# Mutating a minibinder against a putative nickel-responsive regulator

Target, a putative nickel-responsive regulator: MGKLTRFGVSLDEELLEPFDALCAVKGYSNRSEAIRDLIRKALVAEEWQQADGQGAGTLTLVYDHHKNDLARRLTQMQHDEHDIIIATLHVHLDHHNCLEVLILKGEAARVRALADKLISCKGVKHGTFSGTTTGQDLA

Starting binder: NDEEYVLEIDEEPEPGDWVLTRLHARIRRIIINGTYYYMVDIRSIFRDAEGEEQIIDLRFRVPVPEPDLNQ

The predicted pose of the binder on its target:
Amino acid sequence: MGKLTRFGVSLDEELLEPFDALCAVKGYSNRSEAIRDLIRKALVAEEWQQADGQGAGTLTLVYDHHKNDLARRLTQMQHDEHDIIIATLHVHLDHHNCLEVLILKGEAARVRALADKLISCKGVKHGTFSGTTTGQDLA
Amino acid sequence: NDEEYVLEIDEEPEPGDWVLTRLHARIRRIIINGTYYYMVDIRSIFRDAEGEEQIIDLRFRVPVPEPDLNQ
Repeated sequence: MGKLTRFGVSLDEELLEPFDALCAVKGYSNRSEAIRDLIRKALVAEEWQQADGQGAGTLTLVYDHHKNDLARRLTQMQHDEHDIIIATLHVHLDHHNCLEVLILKGEAARVRALADKLISCKGVKHGTFSGTTTGQDLA
Repeated sequence: NDEEYVLEIDEEPEPGDWVLTRLHARIRRIIINGTYYYMVDIRSIFRDAEGEEQIIDLRFRVPVPEPDLNQ
């Protein structure tokens, strides 16, 4: 529970109108609620980039297993990094797209490094990682 | 078109540690401006040593070719 501070912002209507529409879809009661949530999300994302200690996260990759050896490399990494990769989900989306979900847990720097390594692998069509540090509380 | 995958883990965390308790994936095929996409929603739930849940959500979309998808 902290001291509330007030500030204002100026935005173009072309930016503000879509933002208000998004707030309505997401169920925010007002702009302040939405902005506070955006600020929290930005701070969590930045904290992860600088984090020490233990962390966890969800890594999602989409690739075509017919066109490269990424599936083999993922299997090898699961062996080599078994203390970090604690669960996987593999889904065949269609003939050309496999979804791989990896749950990572461990020292934040190692988790971050592994996620970055996998996202940058040749053959990955889409790669996204979302993580957090254990025990961190921004509020 | 709407597939769900759920992994639930019944494991107690040790003191000072935390564990994955649930992974939920939902995959929907959607159309945006004439292009087909897989819309992927992932929720992973961890329980910390204090018993509090920590939730990590991901949502993203991947474009797909329409004709080859239905073969």

All structures and binding effects described here are computed predictions, and none has been measured.

## 1. Tyr38 to Phe

Problem: Binder Tyr38, in strand 3, rests against target Leu93 and hydrogen bonds to target Asp94. How does a mutant with Phe here compare with its parent, the starting design?

Solution: The two are about level in the prediction, so the parent stays. Phe38 loses the hydrogen bond but lies against both target residues, which suggests that the hydroxyl is dispensable.

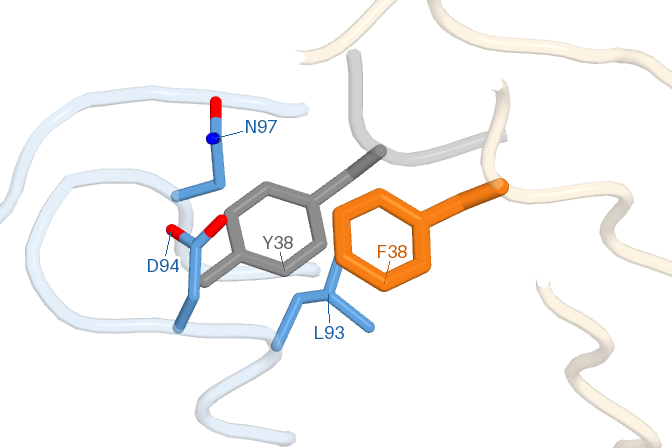
Tyr38 to Phe, with the old side chain gray, the new one orange, and target Leu93, Asp94 and Asn97 blue. Dashes in these pictures mark polar contacts in a single prediction; the text follows the consensus of the predictions, so the two can differ.

## 2. Leu58 to Ile

Problem: In strand 4, binder Leu58 lies across target Thr58, Thr128 and Ser130. What happens when it becomes its isomer, Ile?

Solution: The mutant is inferior by the score and is dropped. Its pose is too uncertain for contacts to be read. Ile branches closer to the backbone and may fit these small residues less well.

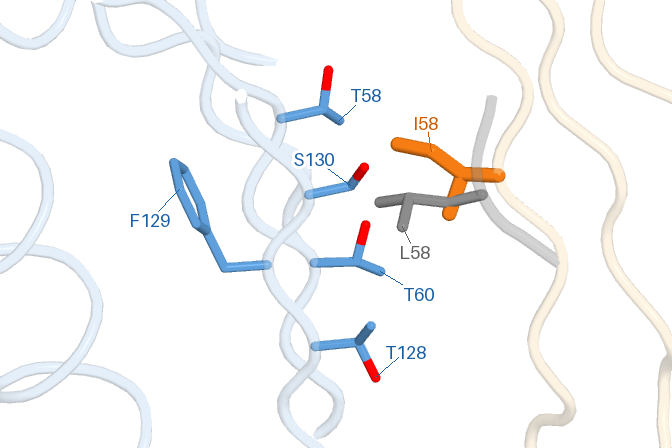
Leu58 to Ile, laid onto the parent's pose near target Thr58, Thr128 and Ser130.

## 3. Ile42 to Glu

Problem: Binder Ile42, in strand 3, touches target Thr58 and Val101. How does Glu fare in its place?

Solution: It comes out far behind in the prediction and is discarded. No reliable pose emerges, but a likely cost is burying a negative charge against a largely nonpolar surface.

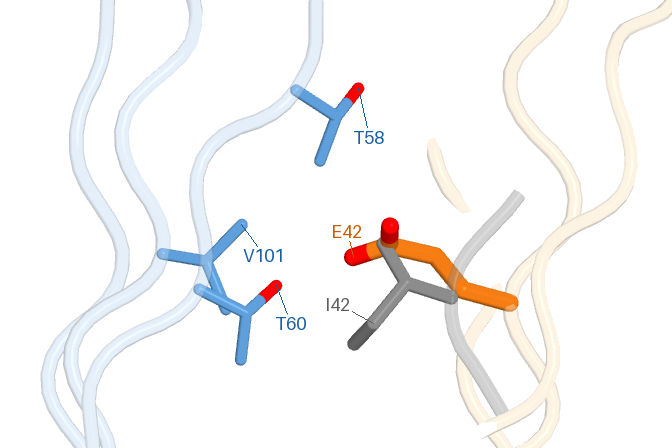
Ile42 to Glu, laid onto the parent's pose near target Thr58, Thr60 and Val101.

## 4. Leu7 to Val

Problem: Binder Leu7, in strand 1, only grazes target Ala87. What does shortening it to Val do?

Solution: The score is essentially unchanged, and Leu7 stays. Val7 has no lasting contact with the target, and in this pose there is probably little to lose.

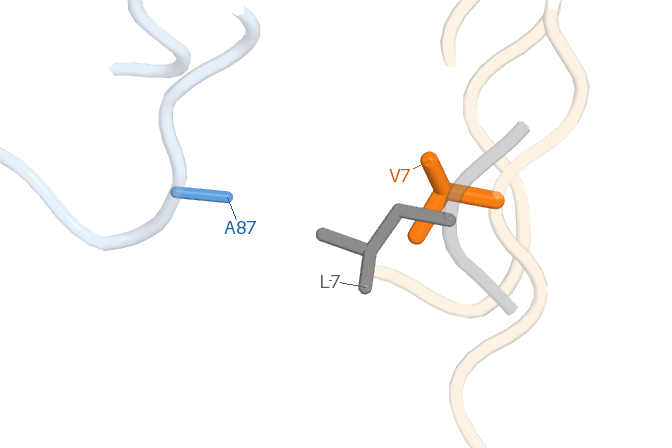
Leu7 to Val beside target Ala87.

## 5. Val62 to Ser

Problem: The binder's Val62, in strand 4, meets the target's Val62 and His126. What follows from a mutation to small, polar Ser?

Solution: The prediction is a near tie, so the parent remains. Ser62 just brushes target Val62. New contacts elsewhere, including binder Phe46 with target Ile86 and binder Phe60 with target Leu99, may offset the loss.

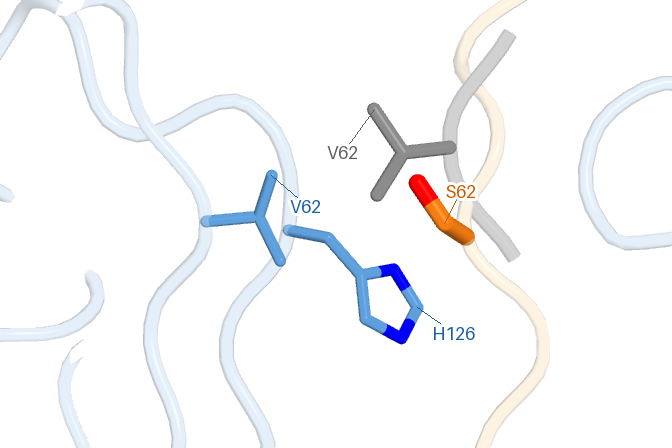
Binder Val62 to Ser beside target Val62 and His126.

## 6. Asp41 to Glu

Problem: Binder Asp41 sits in strand 3 without a stable target contact. Does lengthening it to Glu matter?

Solution: Hardly at all by the score, and the parent is retained. Glu41 keeps the charge and likewise finds no partner on the target, which probably explains the tie.

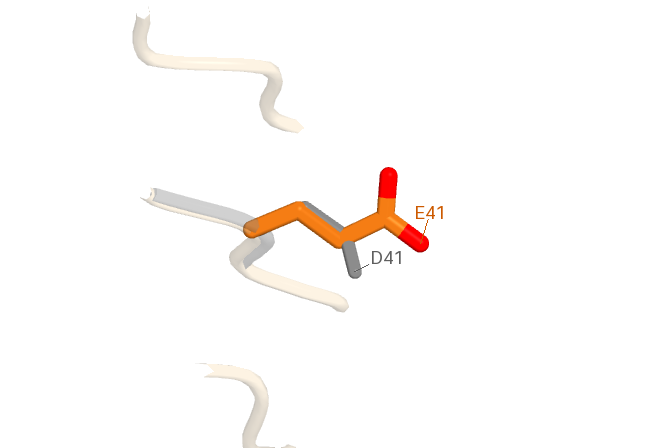
Asp41 to Glu, with no target residue close enough to draw.

## 7. Leu69 to Arg

Problem: Leu69, in a loop near the binder's C-terminus, has no regular contact with the target. What is the effect of Arg here?

Solution: Mutant and parent finish about even in the prediction, and Leu69 stays. Arg69 does not engage the target either, so its charge seems to count for little.

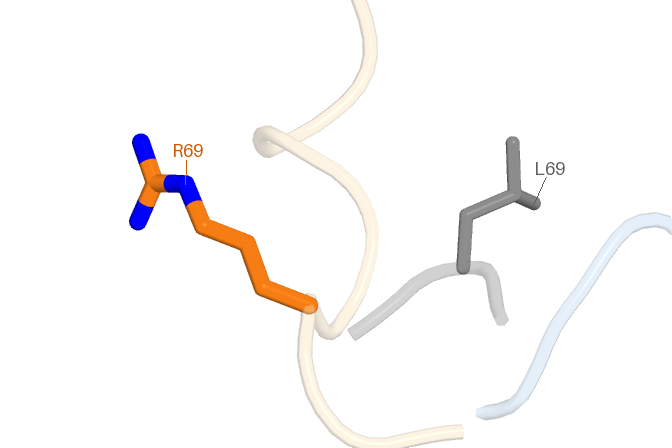
Leu69 to Arg, with the parent laid onto the new pose and no target residue near enough to draw.

## 8. Glu3 to Arg

Problem: Binder Glu3, in strand 1, makes no persistent target contact. How does reversing its charge with Arg turn out?

Solution: The mutant comes out ahead in the prediction and becomes the parent. Arg3 hydrogen bonds to the backbone of target His92 and Leu93. The likely advantage is that its long side chain can donate hydrogen bonds to backbone carbonyls, which Glu cannot.

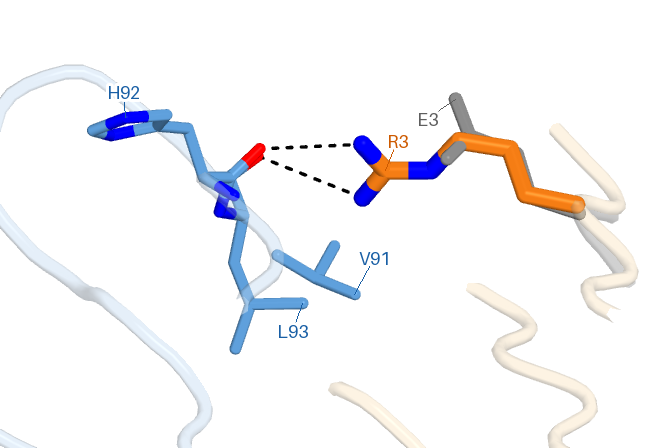
Glu3 to Arg beside target Val91, His92 and Leu93.

## 9. Leu7 to Phe

Problem: Binder Leu7 still only skims target Ala87. What does the larger, aromatic Phe do here?

Solution: The score scarcely moves, and the mutation is not kept. Phe7 reaches target Leu89, but among other changes binder Leu23 loses touch with target Val101, so gains and losses may cancel.

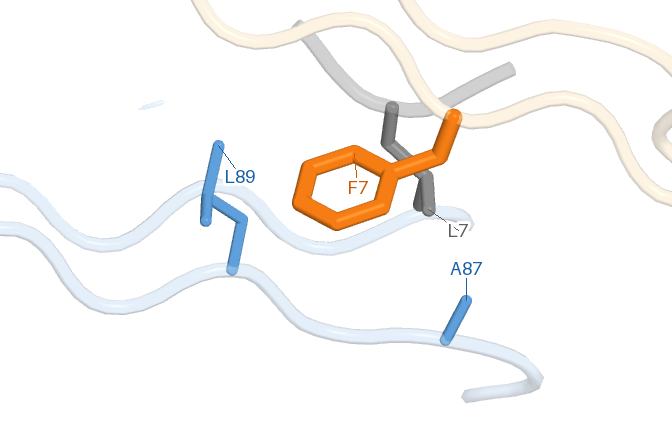
Leu7 to Phe beside target Ala87 and Leu89.

## 10. Tyr38 to Met

Problem: In this parent, binder Tyr38 lies against target Leu93 and Asp94, hydrogen bonding to Asp94 and the Leu93 backbone. How does Met compare?

Solution: Met falls behind in the prediction, so Tyr38 stays. Met38 keeps only the nonpolar contact with target Leu93. Since Phe was tolerated in the starting design, losing the flat ring probably matters more than losing the hydroxyl.

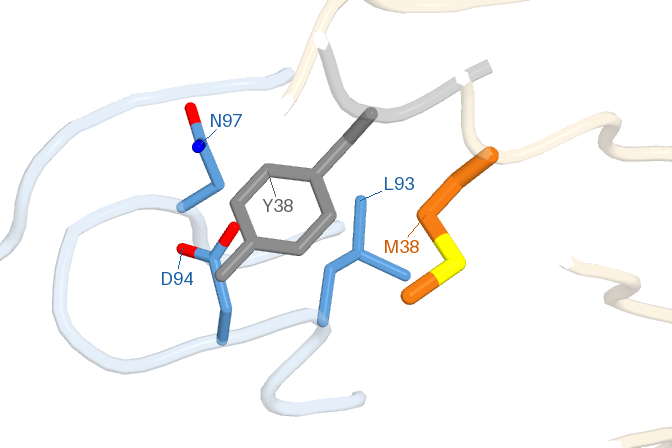
Tyr38 to Met beside target Leu93, Asp94 and Asn97.

## 11. Asp17 to Thr

Problem: Asp17, in a binder loop, forms a salt bridge with target Lys105. What happens with uncharged Thr?

Solution: This mutant is superior by the score and becomes the parent, carrying Arg3 and Thr17. The pose shifts, and Thr17 settles against target Gln54. Target Lys105 loses its hydrogen bond to the backbone of binder Trp18, but gains a salt bridge with binder Glu11 and a contact with binder Val19. The benefit may come from this wider rearrangement.

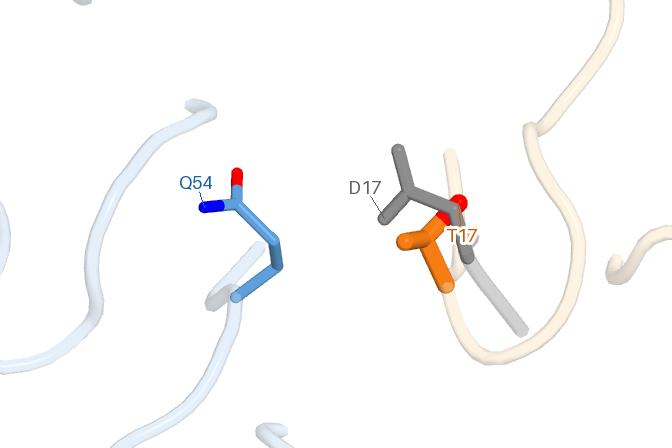
Asp17 to Thr beside target Gln54, with the parent laid onto the new pose.

## 12. Tyr5 to Met

Problem: Binder Tyr5, in strand 1, covers target Leu89 and Val91. How does flexible Met do on this hydrophobic patch?

Solution: By the score it is far inferior, and it is set aside. Met5 touches the same residues, but the pose shifts and binder Glu11 and Val19 both lose target Lys105. The rigid ring may help hold the parent's orientation.

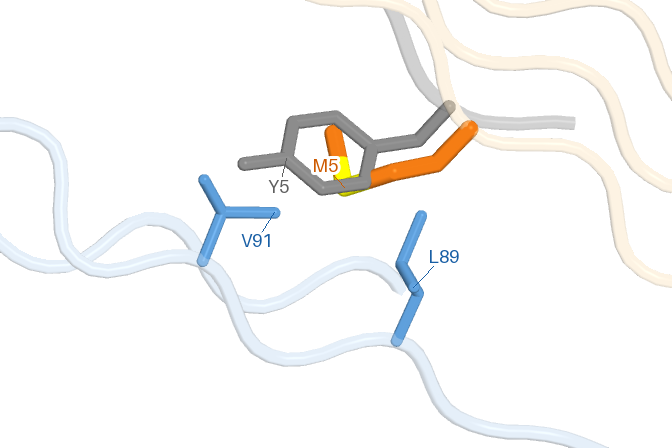
Tyr5 to Met beside target Leu89 and Val91.

## 13. Leu7 to Thr

Problem: In the current parent, binder Leu7 rests on target Ile103. What does a mutation to Thr bring?

Solution: The prediction puts it far behind, and Leu7 stays. Thr7 has no stable target contact, the pose shifts, and binder Glu11 and Val19 again part from target Lys105. Val and Phe were tolerated in the earlier pose, so the cost may reflect this position's new role, the polarity of Thr, or both.

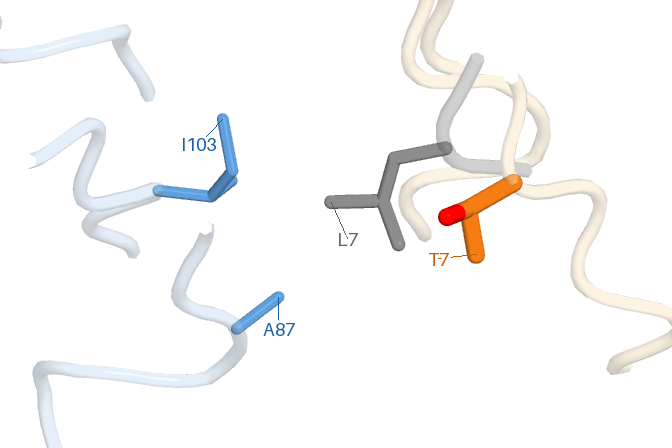
Leu7 to Thr beside target Ala87 and Ile103.

## 14. Tyr38 to Lys

Problem: Binder Tyr38 now touches target Leu93, Asp94 and Asn97, with its hydrogen bonds intact. How does a positively charged Lys fare next to target Asp94?

Solution: It is far inferior by the score and is rejected. The binder cannot be placed with confidence. As with Met, the ring is gone, and any attraction to target Asp94 apparently fails to repay putting a charge beside target Leu93.

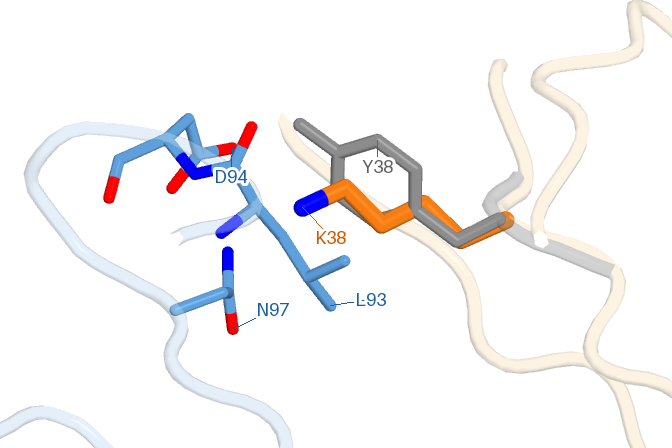
Tyr38 to Lys, laid onto the parent's pose near target Leu93, Asp94 and Asn97.

## 15. Val40 to Phe

Problem: Binder Val40, in strand 3, contacts target Leu99. What results from enlarging it to Phe?

Solution: The mutant lands far behind in the prediction, and Val40 stays. Phe40 reaches target Val62, Leu93 and Leu99, yet binder Ile42 and Leu58 both lose target Thr60. The bulky ring may prop the surfaces apart at its neighbours' expense.

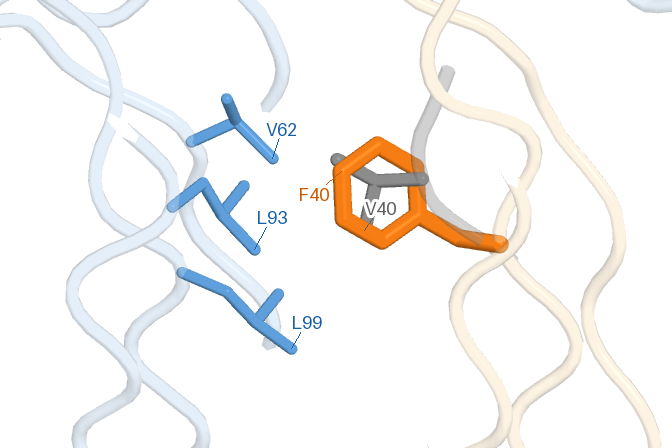
Val40 to Phe beside target Val62, Leu93 and Leu99.

## 16. Ala25 to Val

Problem: Binder Ala25, in strand 2, makes glancing contact with target Leu89. What results from enlarging it to Val?

Solution: Val comes out ahead in the prediction and joins Arg3 and Thr17 in the new parent. Val25 sits against target Leu89, plausibly filling a small gap with nonpolar surface. Elsewhere, binder Pro65 gains contact with target Asp94 and His96, while binder Ile27 loses target Leu99.

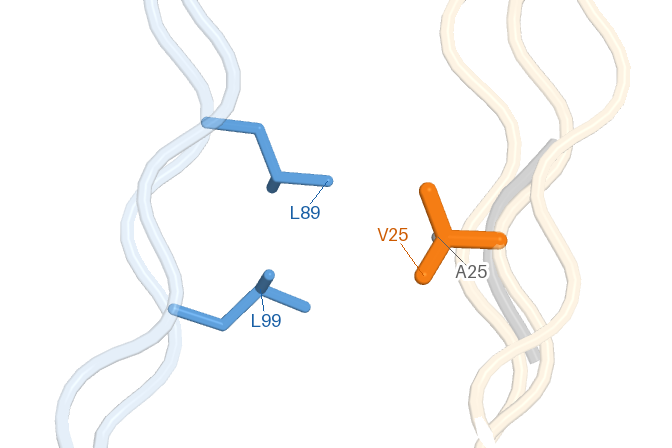
Ala25 to Val beside target Leu89 and Leu99.

## 17. Ile42 to Asp

Problem: Binder Ile42 now leans on target Thr60. How does Asp, a hydrogen bond acceptor, compare?

Solution: The score ranks it far inferior, and Ile42 stays. Asp42 does hydrogen bond to target Thr60, but the binder loses the contacts of Ile9 with target Ile103 and of Glu11 and Val19 with target Lys105. Together with the Glu mutant, this suggests that stripping water from a carboxylate here costs more than a hydrogen bond returns.

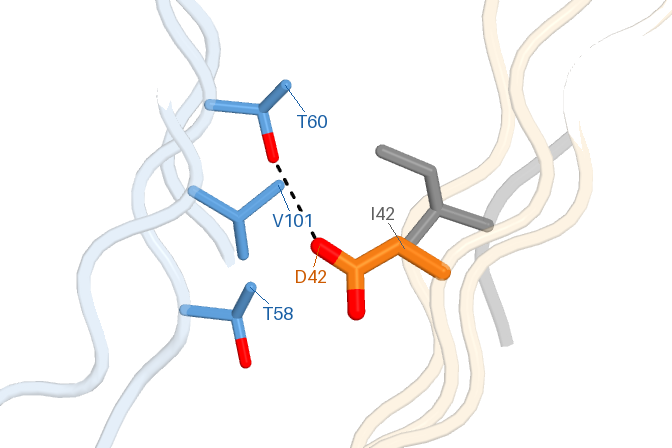
Ile42 to Asp beside target Thr58, Thr60 and Val101.

## 18. Phe60 to Met

Problem: Binder Phe60, in strand 4, spans target Thr60, Val62 and His126. What happens when Met replaces it?

Solution: The mutant trails far behind in the prediction and is not kept. Met60 touches only target Thr60, and binder Pro65 loses target Asp94 and His96. A broad ring probably covers this patch in a way that a slender chain cannot.

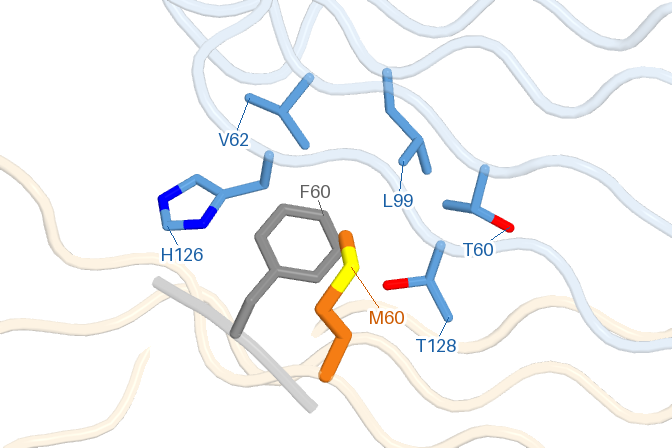
Phe60 to Met beside target Thr60, Val62 and His126.

## 19. Arg3 to Tyr

Problem: Binder Arg3 hydrogen bonds to the backbone of target His92 and lies along target Leu93. How does Tyr perform here?

Solution: Tyr is far inferior by the score, so Arg3 stays. Tyr3 forms no lasting target contact, much like the original Glu. Its hydroxyl can donate a hydrogen bond, but the stiff ring presumably cannot deliver it to the same spot.

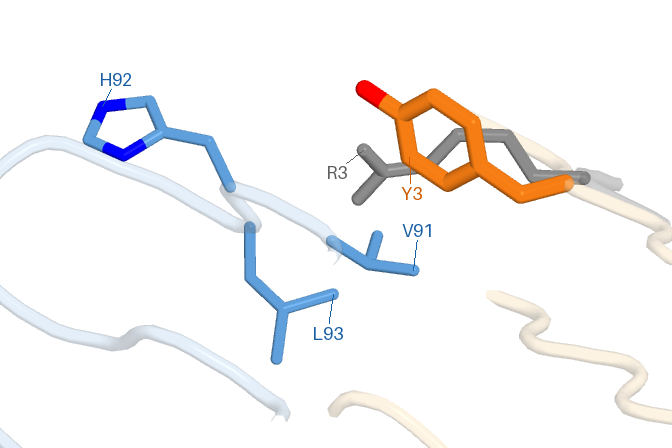
Arg3 to Tyr beside target Val91, His92 and Leu93.

## What this target wants from a binder

The best design is mutant 16, which combines Glu3 to Arg, Asp17 to Thr and Ala25 to Val. It comes out far ahead of the start in the prediction, and its interface is modelled with confidence.

Final sequence: NDREYVLEIDEEPEPGTWVLTRLHVRIRRIIINGTYYYMVDIRSIFRDAEGEEQIIDLRFRVPVPEPDLNQ

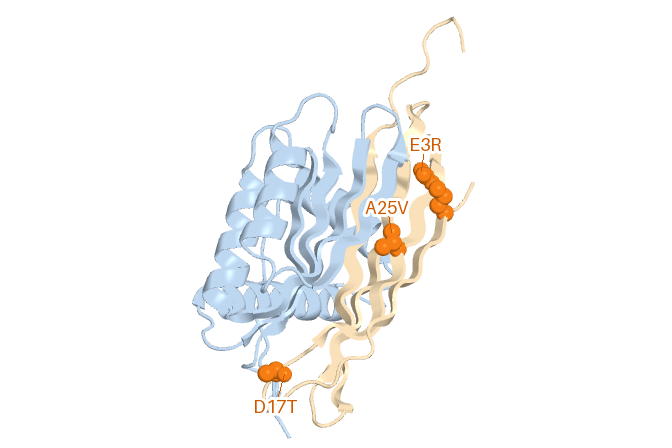
The final complex, with the target pale blue, the binder pale orange and the side chains that differ from the start as orange spheres.

The predictions favor a largely hydrophobic face of binder strands laid against the target's strands. They prefer aromatic rings at binder position 5 (on target Val91), position 38 (on target Leu93 and Asp94) and position 60 (on target Thr60, Val62 and His126). Between these, they favor aliphatic side chains of suitable size and shape: binder Val25 on target Leu89, binder Ile42 on target Thr60, and binder Leu58 on target Thr60 and Thr128.

Among polar residues, the predictions favor binder Arg3, which reaches the backbone of target His92. They also favor binder Thr17, which comes with a pose in which binder Glu11 pairs with target Lys105. Binder positions 41, 62 and 69 each tolerate the one mutation tried.

The predictions disfavor acidic residues at binder position 42, Lys at 38, Met in place of the rings at 5, 38 and 60, a bulky Phe at 40, Ile at 58, Tyr at 3 and, in the shifted pose, Thr at 7. A new local contact is not enough to lift a mutant, and each mutation is best judged by what it does to the whole modelled interface.